The binder covers a surface of SycN, a type III secretion chaperone from Chitinimonas, where two helical stretches lie beside strands and loops, presenting a mixture of hydrophobic, polar and charged side chains. The binder is a nanobody, numbered sequentially along its chain rather than by an antibody scheme.

Target sequence: MSWSAQTLSDFGRQMGMEDLSFNHNGVARFDFADGGSMGIELKSEVVLIYLIRPLGYHGETARQKALRLADRRQGWSMPIQVGCMGANKLIFLTRLPERSFTLPALEEALDLLNRLHQMAQDGR

Starting nanobody: QVQLQESGGGLVQAGGSLRLSCVASGRTFSNSYKVWFRQAPGKERKFVAAIYFGMISYAESVKGRFTISRDNAKNTVHLQMNSLKPEDTAVYYCHSGTGRHGDDYWGKGTQVTVSS

This is the structural model for those sequences.
């Protein structure tokens, strides 16, 4: 079992999911009931981690805030990229070197991505 | 510092229902995972159900009978337990982590007793 496969397995065991693994394309993806999703993708020497959420009624404002939040000057602990998935979903993505892909690092990444979504869509 | 408080346990006859609640206080971790475990006398603590963002999982023994849900506005996680059986008798614990090793929080537990 590779280092990345072990980390994903550990994450699964923590959540009560036995035998969680990447598919043949190196992807582990989890769709949510609200239309959002979470994904982990093995690339060459990095692991991509992303969180996708549906945009609410104020999606245009959320997209503009998301661009500002992804600005490198914000000083986040990990590099942040932002995008749109079609007309109605927002994605925040980060990456880790494969050697840095540990359970604590995965959970820190997901925490940050979720906070970014909250900040983008709490536009008050 | 996060503090977890379970409630909703009690004595119920087989076939009955109970709803457990776990309220987190102190620093709020709305994106942290919440897990229910249970421990029967003389046995090891066993996984029951988990919720993390939109991910939900259940132990096989409770699928279809128990439902986990989250109320982020009240920082509360619920476990709806239907069709209860005597083997569900245990102390039920709420568990939460912040994604850091060593930052594990546990409630004191709530007793569920199912009589036949």
């Amino acid at each position: 079992m590779s280092w990345s496969a072990q980390t994903l397995s550990d994450f699964g065991r923590q959540m009560g999911m036995e035998d969680l693994s990447f598919n043949h394309n190196g992807v582990a993806r989890f769709d949510f009931a609200d239309g959002g999703s979470m994904g982990i993708e093995l690339k060459s020497e990095v692991v991509l981690i992303y969180l996708i959420r549906p945009l609410g009624y104020h999606g245009e404002t959320a997209r503009q805030k998301a661009l500002r939040l992804a600005d490198r000057r914000q000083g986040w602990s990990m590099p942040i990229q932002v995008g749109c998935m079609g007309a109605n979903k927002l994605i925040f993505l980060t990456r880790l070197p494969e050697r840095s892909f540990t359970l604590p690092a995965l959970e820190e990444a997901l925490d940050l991505l979720n906070r970014l979504h909250q900040m983008a869509q709490d536009g008050r | 510092q996060v503090q977890l408080q379970e409630s909703g346990g009690g004595l119920v006859q087989a076939g009955g229902s109970l709803r457990l609640s776990c309220v987190a206080s102190g620093r709020t971790f709305s994106n942290s995972y919440k897990v229910w475990f249970r421990q029967a006398p003389g046995k090891e603590r066993k996984f029951v159900a988990a919720i993390y963002f939109g991910m939900i999982s259940y132990a096989e023994s409770v699928k279809g009978r128990f439902t986990i849900s989250r109320d982020n506005a009240k920082n509360t996680v619920h476990l709806q337990m239907n069709s209860l059986k005597p083997e569900d008798t245990a102390v039920y614990y709420c568990h939460s982590g912040t994604g850091r090793h060593g930052d594990d929080y546990w409630g004191k537990g709530t007793q569920v007793t199912v009589s036949s």

All structures and effects described here come from computational prediction of the interface, and none is measured. Each mutant is compared with the parent sequence, meaning the best design up to that point.

## Mutant Y33L

The nanobody is altered by Y33L in CDR1, and its predicted grip on the target tightens. The starting design cannot be placed reliably, whereas the mutant settles with Leu33 against target Gln14. A smaller aliphatic side chain may fit here more easily than an aromatic ring. This becomes the parent sequence.

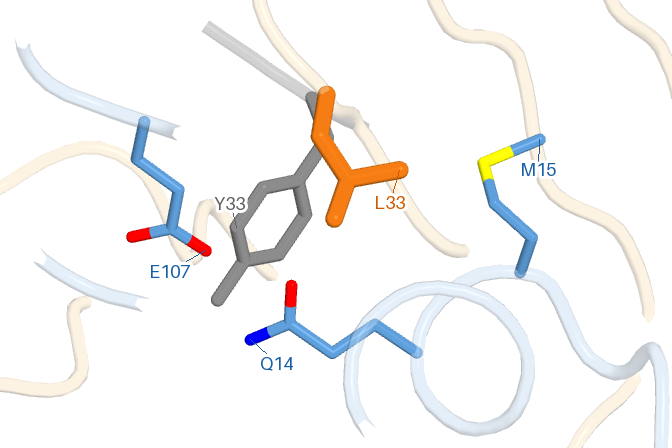
Y33L near target Gln14, Met15 and Glu107, with the old side chain gray, the new one orange and target residues blue. Throughout, dashed lines are the polar contacts of just the one model drawn; a bond that most other predictions lack is treated as absent in the text.

## Mutant I51F/H101I

Predicted affinity for I51F/H101I goes down, and the mutant is set aside. Neither Ile51 in CDR2 nor His101 in CDR3 touches the target consistently, so contacts do not explain why the placement becomes uncertain.

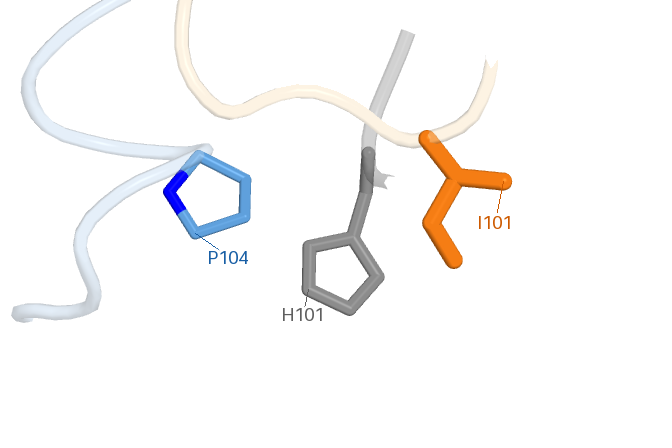
H101I near target Pro104, with the mutant laid onto the parent's pose.

## Mutant N31G/A50F/G54K

N31G/A50F/G54K is predicted to make the nanobody bind far worse, leaving no dependable pose, and is dropped. In the parent, CDR1 Asn31 hydrogen-bonds to target Asn114, while in CDR2 Ala50 rests against target Met15 and Gly54 grazes target Phe32. The lost bond, crowding by phenylalanine or the added positive charge could each contribute.

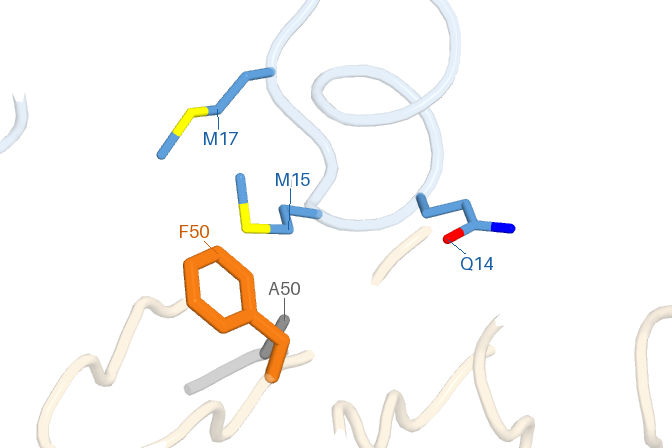
A50F beside target Gln14, Met15 and Met17.

## Mutant N31T/M55F

N31T/M55F shows poorer predicted binding, with no well-defined pose, and is not kept. Besides replacing the hydrogen-bonding Asn31, it removes CDR2 Met55 from a hydrophobic cluster of target Phe11, Met15, Phe30, Phe32 and Met38. A rigid ring may fit there less readily than flexible methionine, although neither mutation is tested alone.

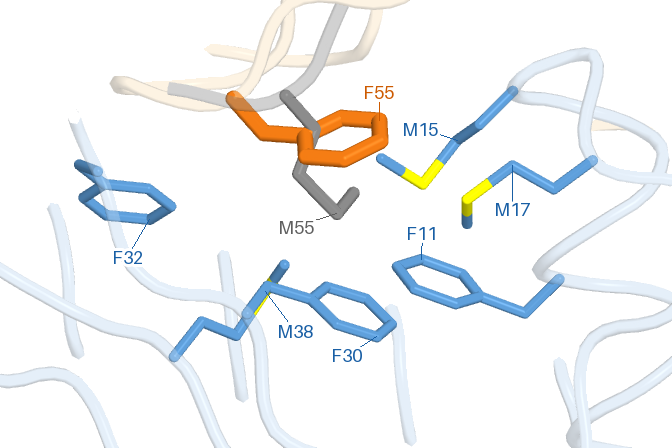
M55F among target Phe11, Met15, Met17, Phe30, Phe32 and Met38.

## Mutant I51Y

According to the prediction, I51Y binds worse than the parent sequence, which is retained. The pose becomes unreliable even though Ile51 has no lasting target contact. Both aromatic replacements tried here accompany a decline, perhaps because they disturb the support for CDR2.

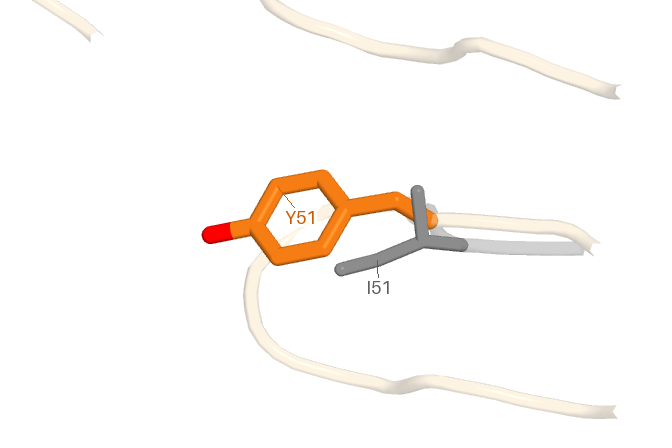
I51Y, with no target residue close enough to be drawn.

## Mutant F29H/G54S

With F29H/G54S the modelled grip loosens, and the parent sequence stands. CDR1 Phe29 had lain against target Asp111, and Gly54 had brushed target Phe32. Both replacements are more polar, but without a credible pose their effects cannot be separated.

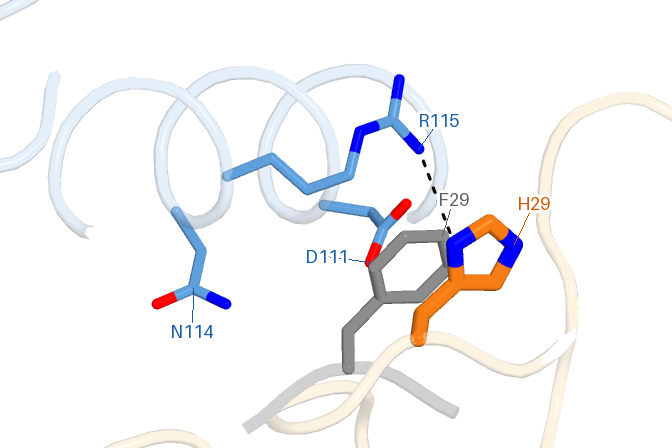
F29H near target Asp111, Asn114 and Arg115.

## Mutant A50V/Y52R/G97K

Computed affinity for A50V/Y52R/G97K falls, and the mutant, which docks unconvincingly, is discarded. In the parent, CDR2 Tyr52 nestles against target Phe11, Met15 and Leu110, an oily setting that probably suits a charged arginine poorly. However, valine also adds bulk beside target Met15, and lysine replaces CDR3 Gly97, which has no stable contact.

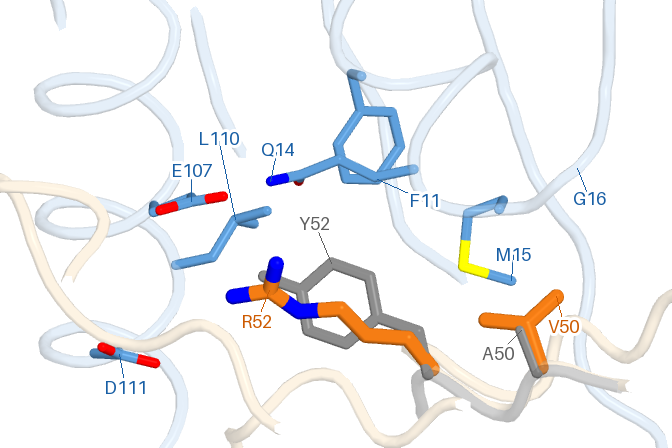
Y52R and A50V near target Phe11, Met15 and Leu110, with the mutant laid onto the parent's pose.

## Mutant F29W/G97S

F29W/G97S leaves predicted binding about the same and is not adopted. Trp29 lies against target Asp111 as phenylalanine did, while Ser97 only skims target Gln14 and Glu107. The larger ring seems tolerated but finds no new partner.

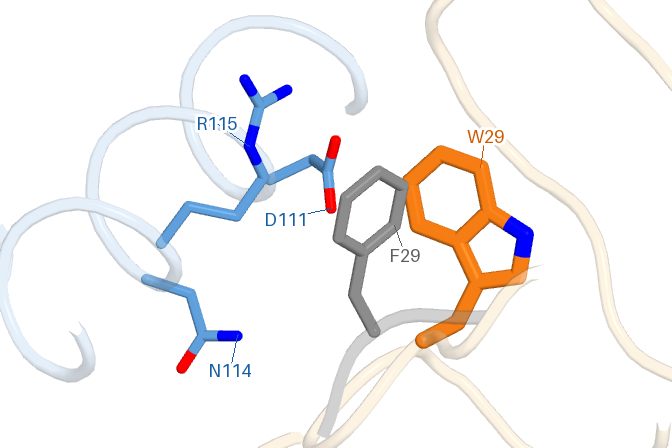
F29W near target Asp111, Asn114 and Arg115.

## Mutant V35E

V35E shows far poorer predicted binding and is rejected. Val35, at the end of CDR1, makes only glancing contact with target Gln14, yet the mutant has no trustworthy pose. So light a contact hardly explains the loss; a partly buried charge is one possible cause.

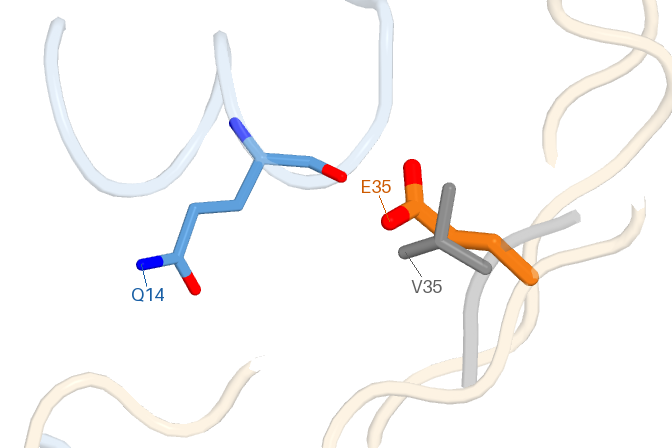
V35E beside target Gln14.

## Mutant G54E/M55L

The prediction has G54E/M55L binding better than the parent sequence, which it replaces. Where glycine only grazed target Phe32, Glu54 leans against that ring and forms a salt bridge with target Arg53. Leu55 keeps target Phe11, Met15 and Phe30, and gains Met17 while losing Phe32 and Met38.

The pose also shifts. Binder Phe53 leaves target Phe32 and Leu51 and reaches Asp111, binder Ser57 meets target Met15, and binder Ser30 loses a backbone hydrogen bond to target Asn114. The charge pairing plausibly helps, but neither mutation can be credited alone.

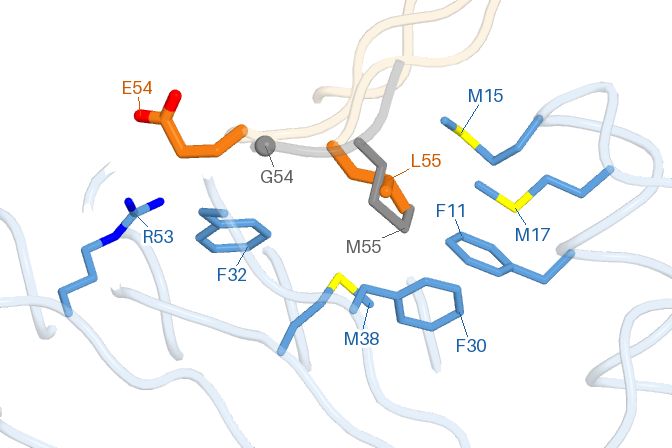
M55L and G54E beside target Phe11, Met15, Met17, Phe30, Phe32, Met38 and Arg53.

## Mutant S30H/N31F/F53Q

After S30H/N31F/F53Q the predicted grip is far looser, and the mutant is abandoned. In the shifted parent, CDR1 Ser30 touches target Asp111, Asn31 hydrogen-bonds to target Glu107, and CDR2 Phe53 covers target Leu110, Asp111 and Asn114. Losing either the bond or the ring might account for the unresolved pose.

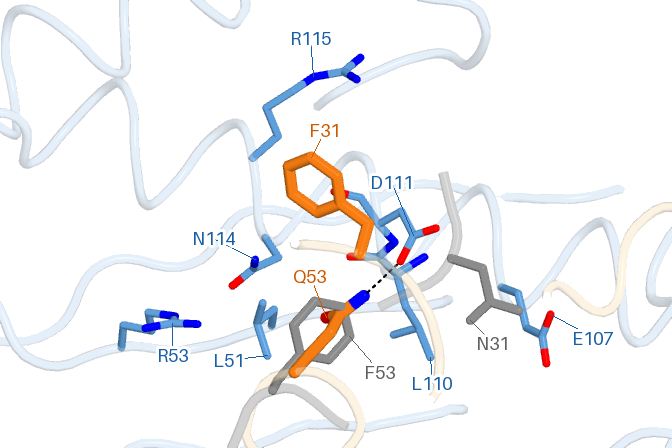
F53Q and N31F near target Glu107, Leu110, Asp111 and Asn114.

## Mutant F53E

Predicted affinity for F53E drops sharply, so the parent sequence is kept. This mutation alone is enough to unsettle the pose. Glutamate removes the aromatic cover from target Leu110 and would bring a negative charge near target Asp111, both probably unfavorable.

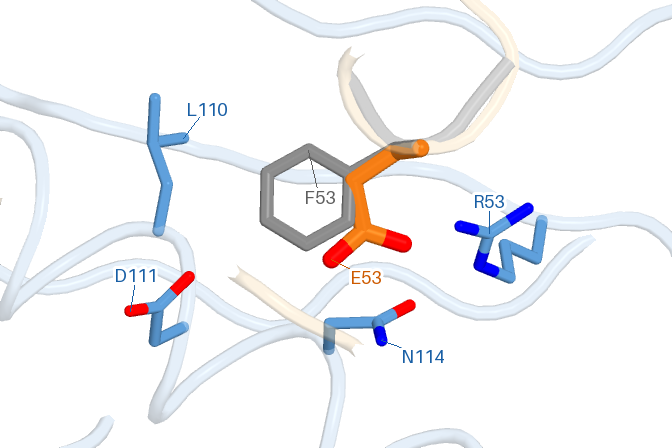
F53E near target Arg53, Leu110, Asp111 and Asn114, with the mutant laid onto the parent's pose.

## Mutant N31T/L33I/G99A

N31T/L33I/G99A is expected to make the nanobody bind better and is carried forward. Thr31 trades the hydrogen bond to target Glu107 for contact with target Asp111, and Ile33 reaches target Met15 as well as Gln14. In CDR3, where Gly99 had no regular partner, Ala99 sits against target Leu103 and Pro104.

The backbones of binder Ala99 and Arg100 now hydrogen-bond to target Glu107, while binder Leu55 and Ser57 gain target Phe32 and Met17, respectively. Alanine may steady the loop, though the gain belongs to the three mutations together.

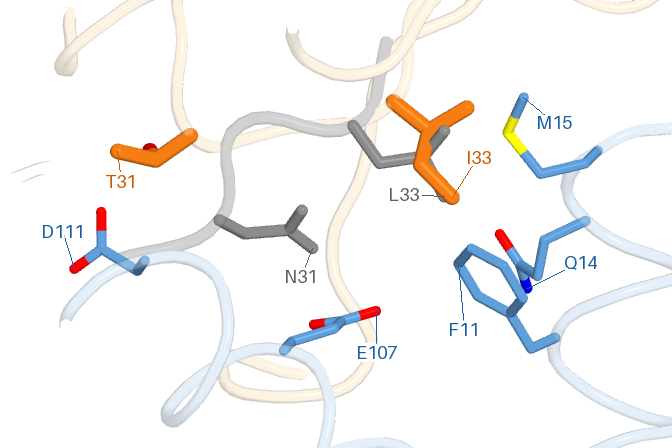
L33I and N31T near target Phe11, Gln14, Met15, Glu107 and Asp111.

## Mutant Y52F/A99K/R100F

Y52F/A99K/R100F shows weaker modelled binding and is not retained. Phe52 keeps the tyrosine's partners and adds target Met38 and Glu107, and Ile33 gains target Phe11, but Leu55 and Ser57 lose their newest contacts.

In CDR3, Lys99 merely brushes target Glu107 and Phe100 scarcely reaches target Pro104. Both backbone hydrogen bonds disappear, along with Ala99's hydrophobic contacts, Arg100's contact with target Glu108 and its salt bridge to target Asp111. These losses probably outweigh the extra packing.

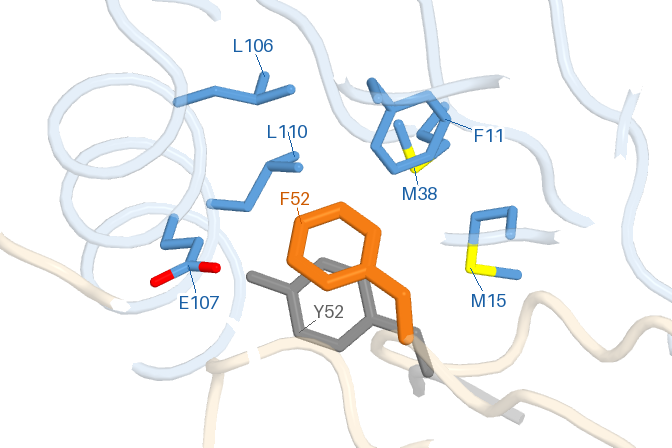
Y52F among target Phe11, Met15, Met38, Leu106, Glu107 and Leu110.

## Mutant S57N

By the prediction, S57N binds better than the parent sequence and takes its place. CDR2 Ser57 touched target Met15 and Met17 and hydrogen-bonded to the Met15 backbone. Asn57 gives up the packing against Met15, but keeps the rest and adds a bond to the backbone of target Gly16. Its longer amide side chain appears better matched to this loop.

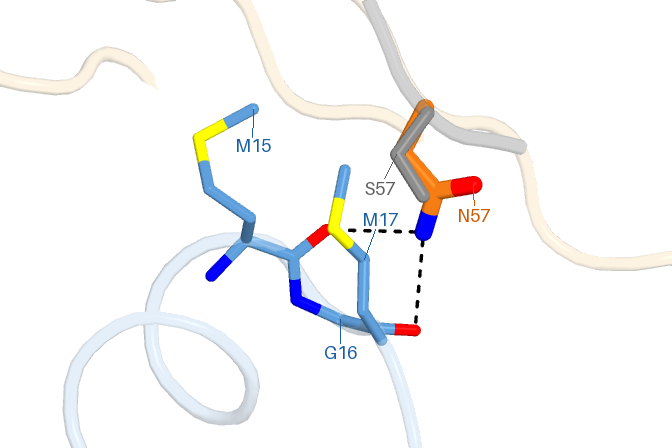
S57N beside target Met15, Gly16 and Met17.

## Mutant F53V

F53V greatly loosens the predicted grip and is not taken up. Val53 still touches target Asn114 but no longer reaches target Leu110. Since valine is also hydrophobic, this position seems to need the size or flat face of a ring.

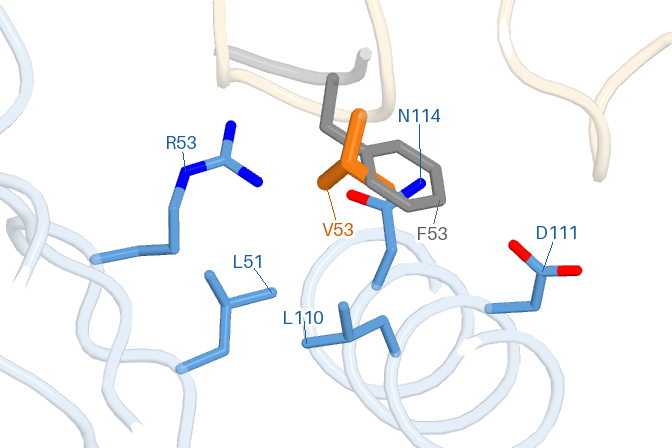
F53V near target Leu51, Arg53, Leu110, Asp111 and Asn114.

## What the target favors

The best design carries N31T/Y33I/G54E/M55L/S57N/G99A. It has a confidently modelled interface and is predicted to bind far better than the starting nanobody.

Final nanobody: QVQLQESGGGLVQAGGSLRLSCVASGRTFSTSIKVWFRQAPGKERKFVAAIYFELINYAESVKGRFTISRDNAKNTVHLQMNSLKPEDTAVYYCHSGTARHGDDYWGKGTQVTVSS

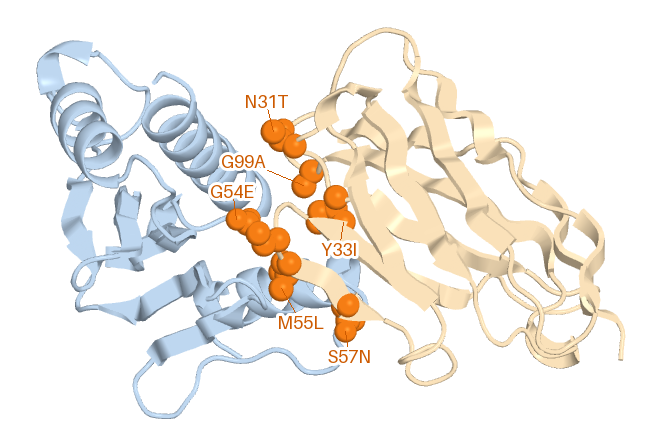
The final complex, with the target pale blue, the binder pale orange and side chains that differ from the start as orange spheres.

The predictions favor hydrophobic cover for target Phe11, Met15, Phe30, Phe32 and Leu110. The binder supplies this through aromatic rings at 52 and 53, aliphatic side chains at 33 and 55, a small alanine at 50 and framework Phe47.

Around this core, they favor matched polar groups: Asn57 for the backbone of target Met15 and Gly16, Glu54 for target Arg53 (despite the like charge of target Asp34 nearby), and Arg100 for target Asp111, which Thr31 also touches. A small residue at 99 accompanies backbone bonding to target Glu107.

The clearest changes to avoid are shrinking or charging binder Phe53, glutamate at 35 and tyrosine at 51. Bulk at 50, arginine at 52, phenylalanine at 55 and replacing Ala99 and Arg100 also look unfavorable, although that evidence comes only from combined mutations.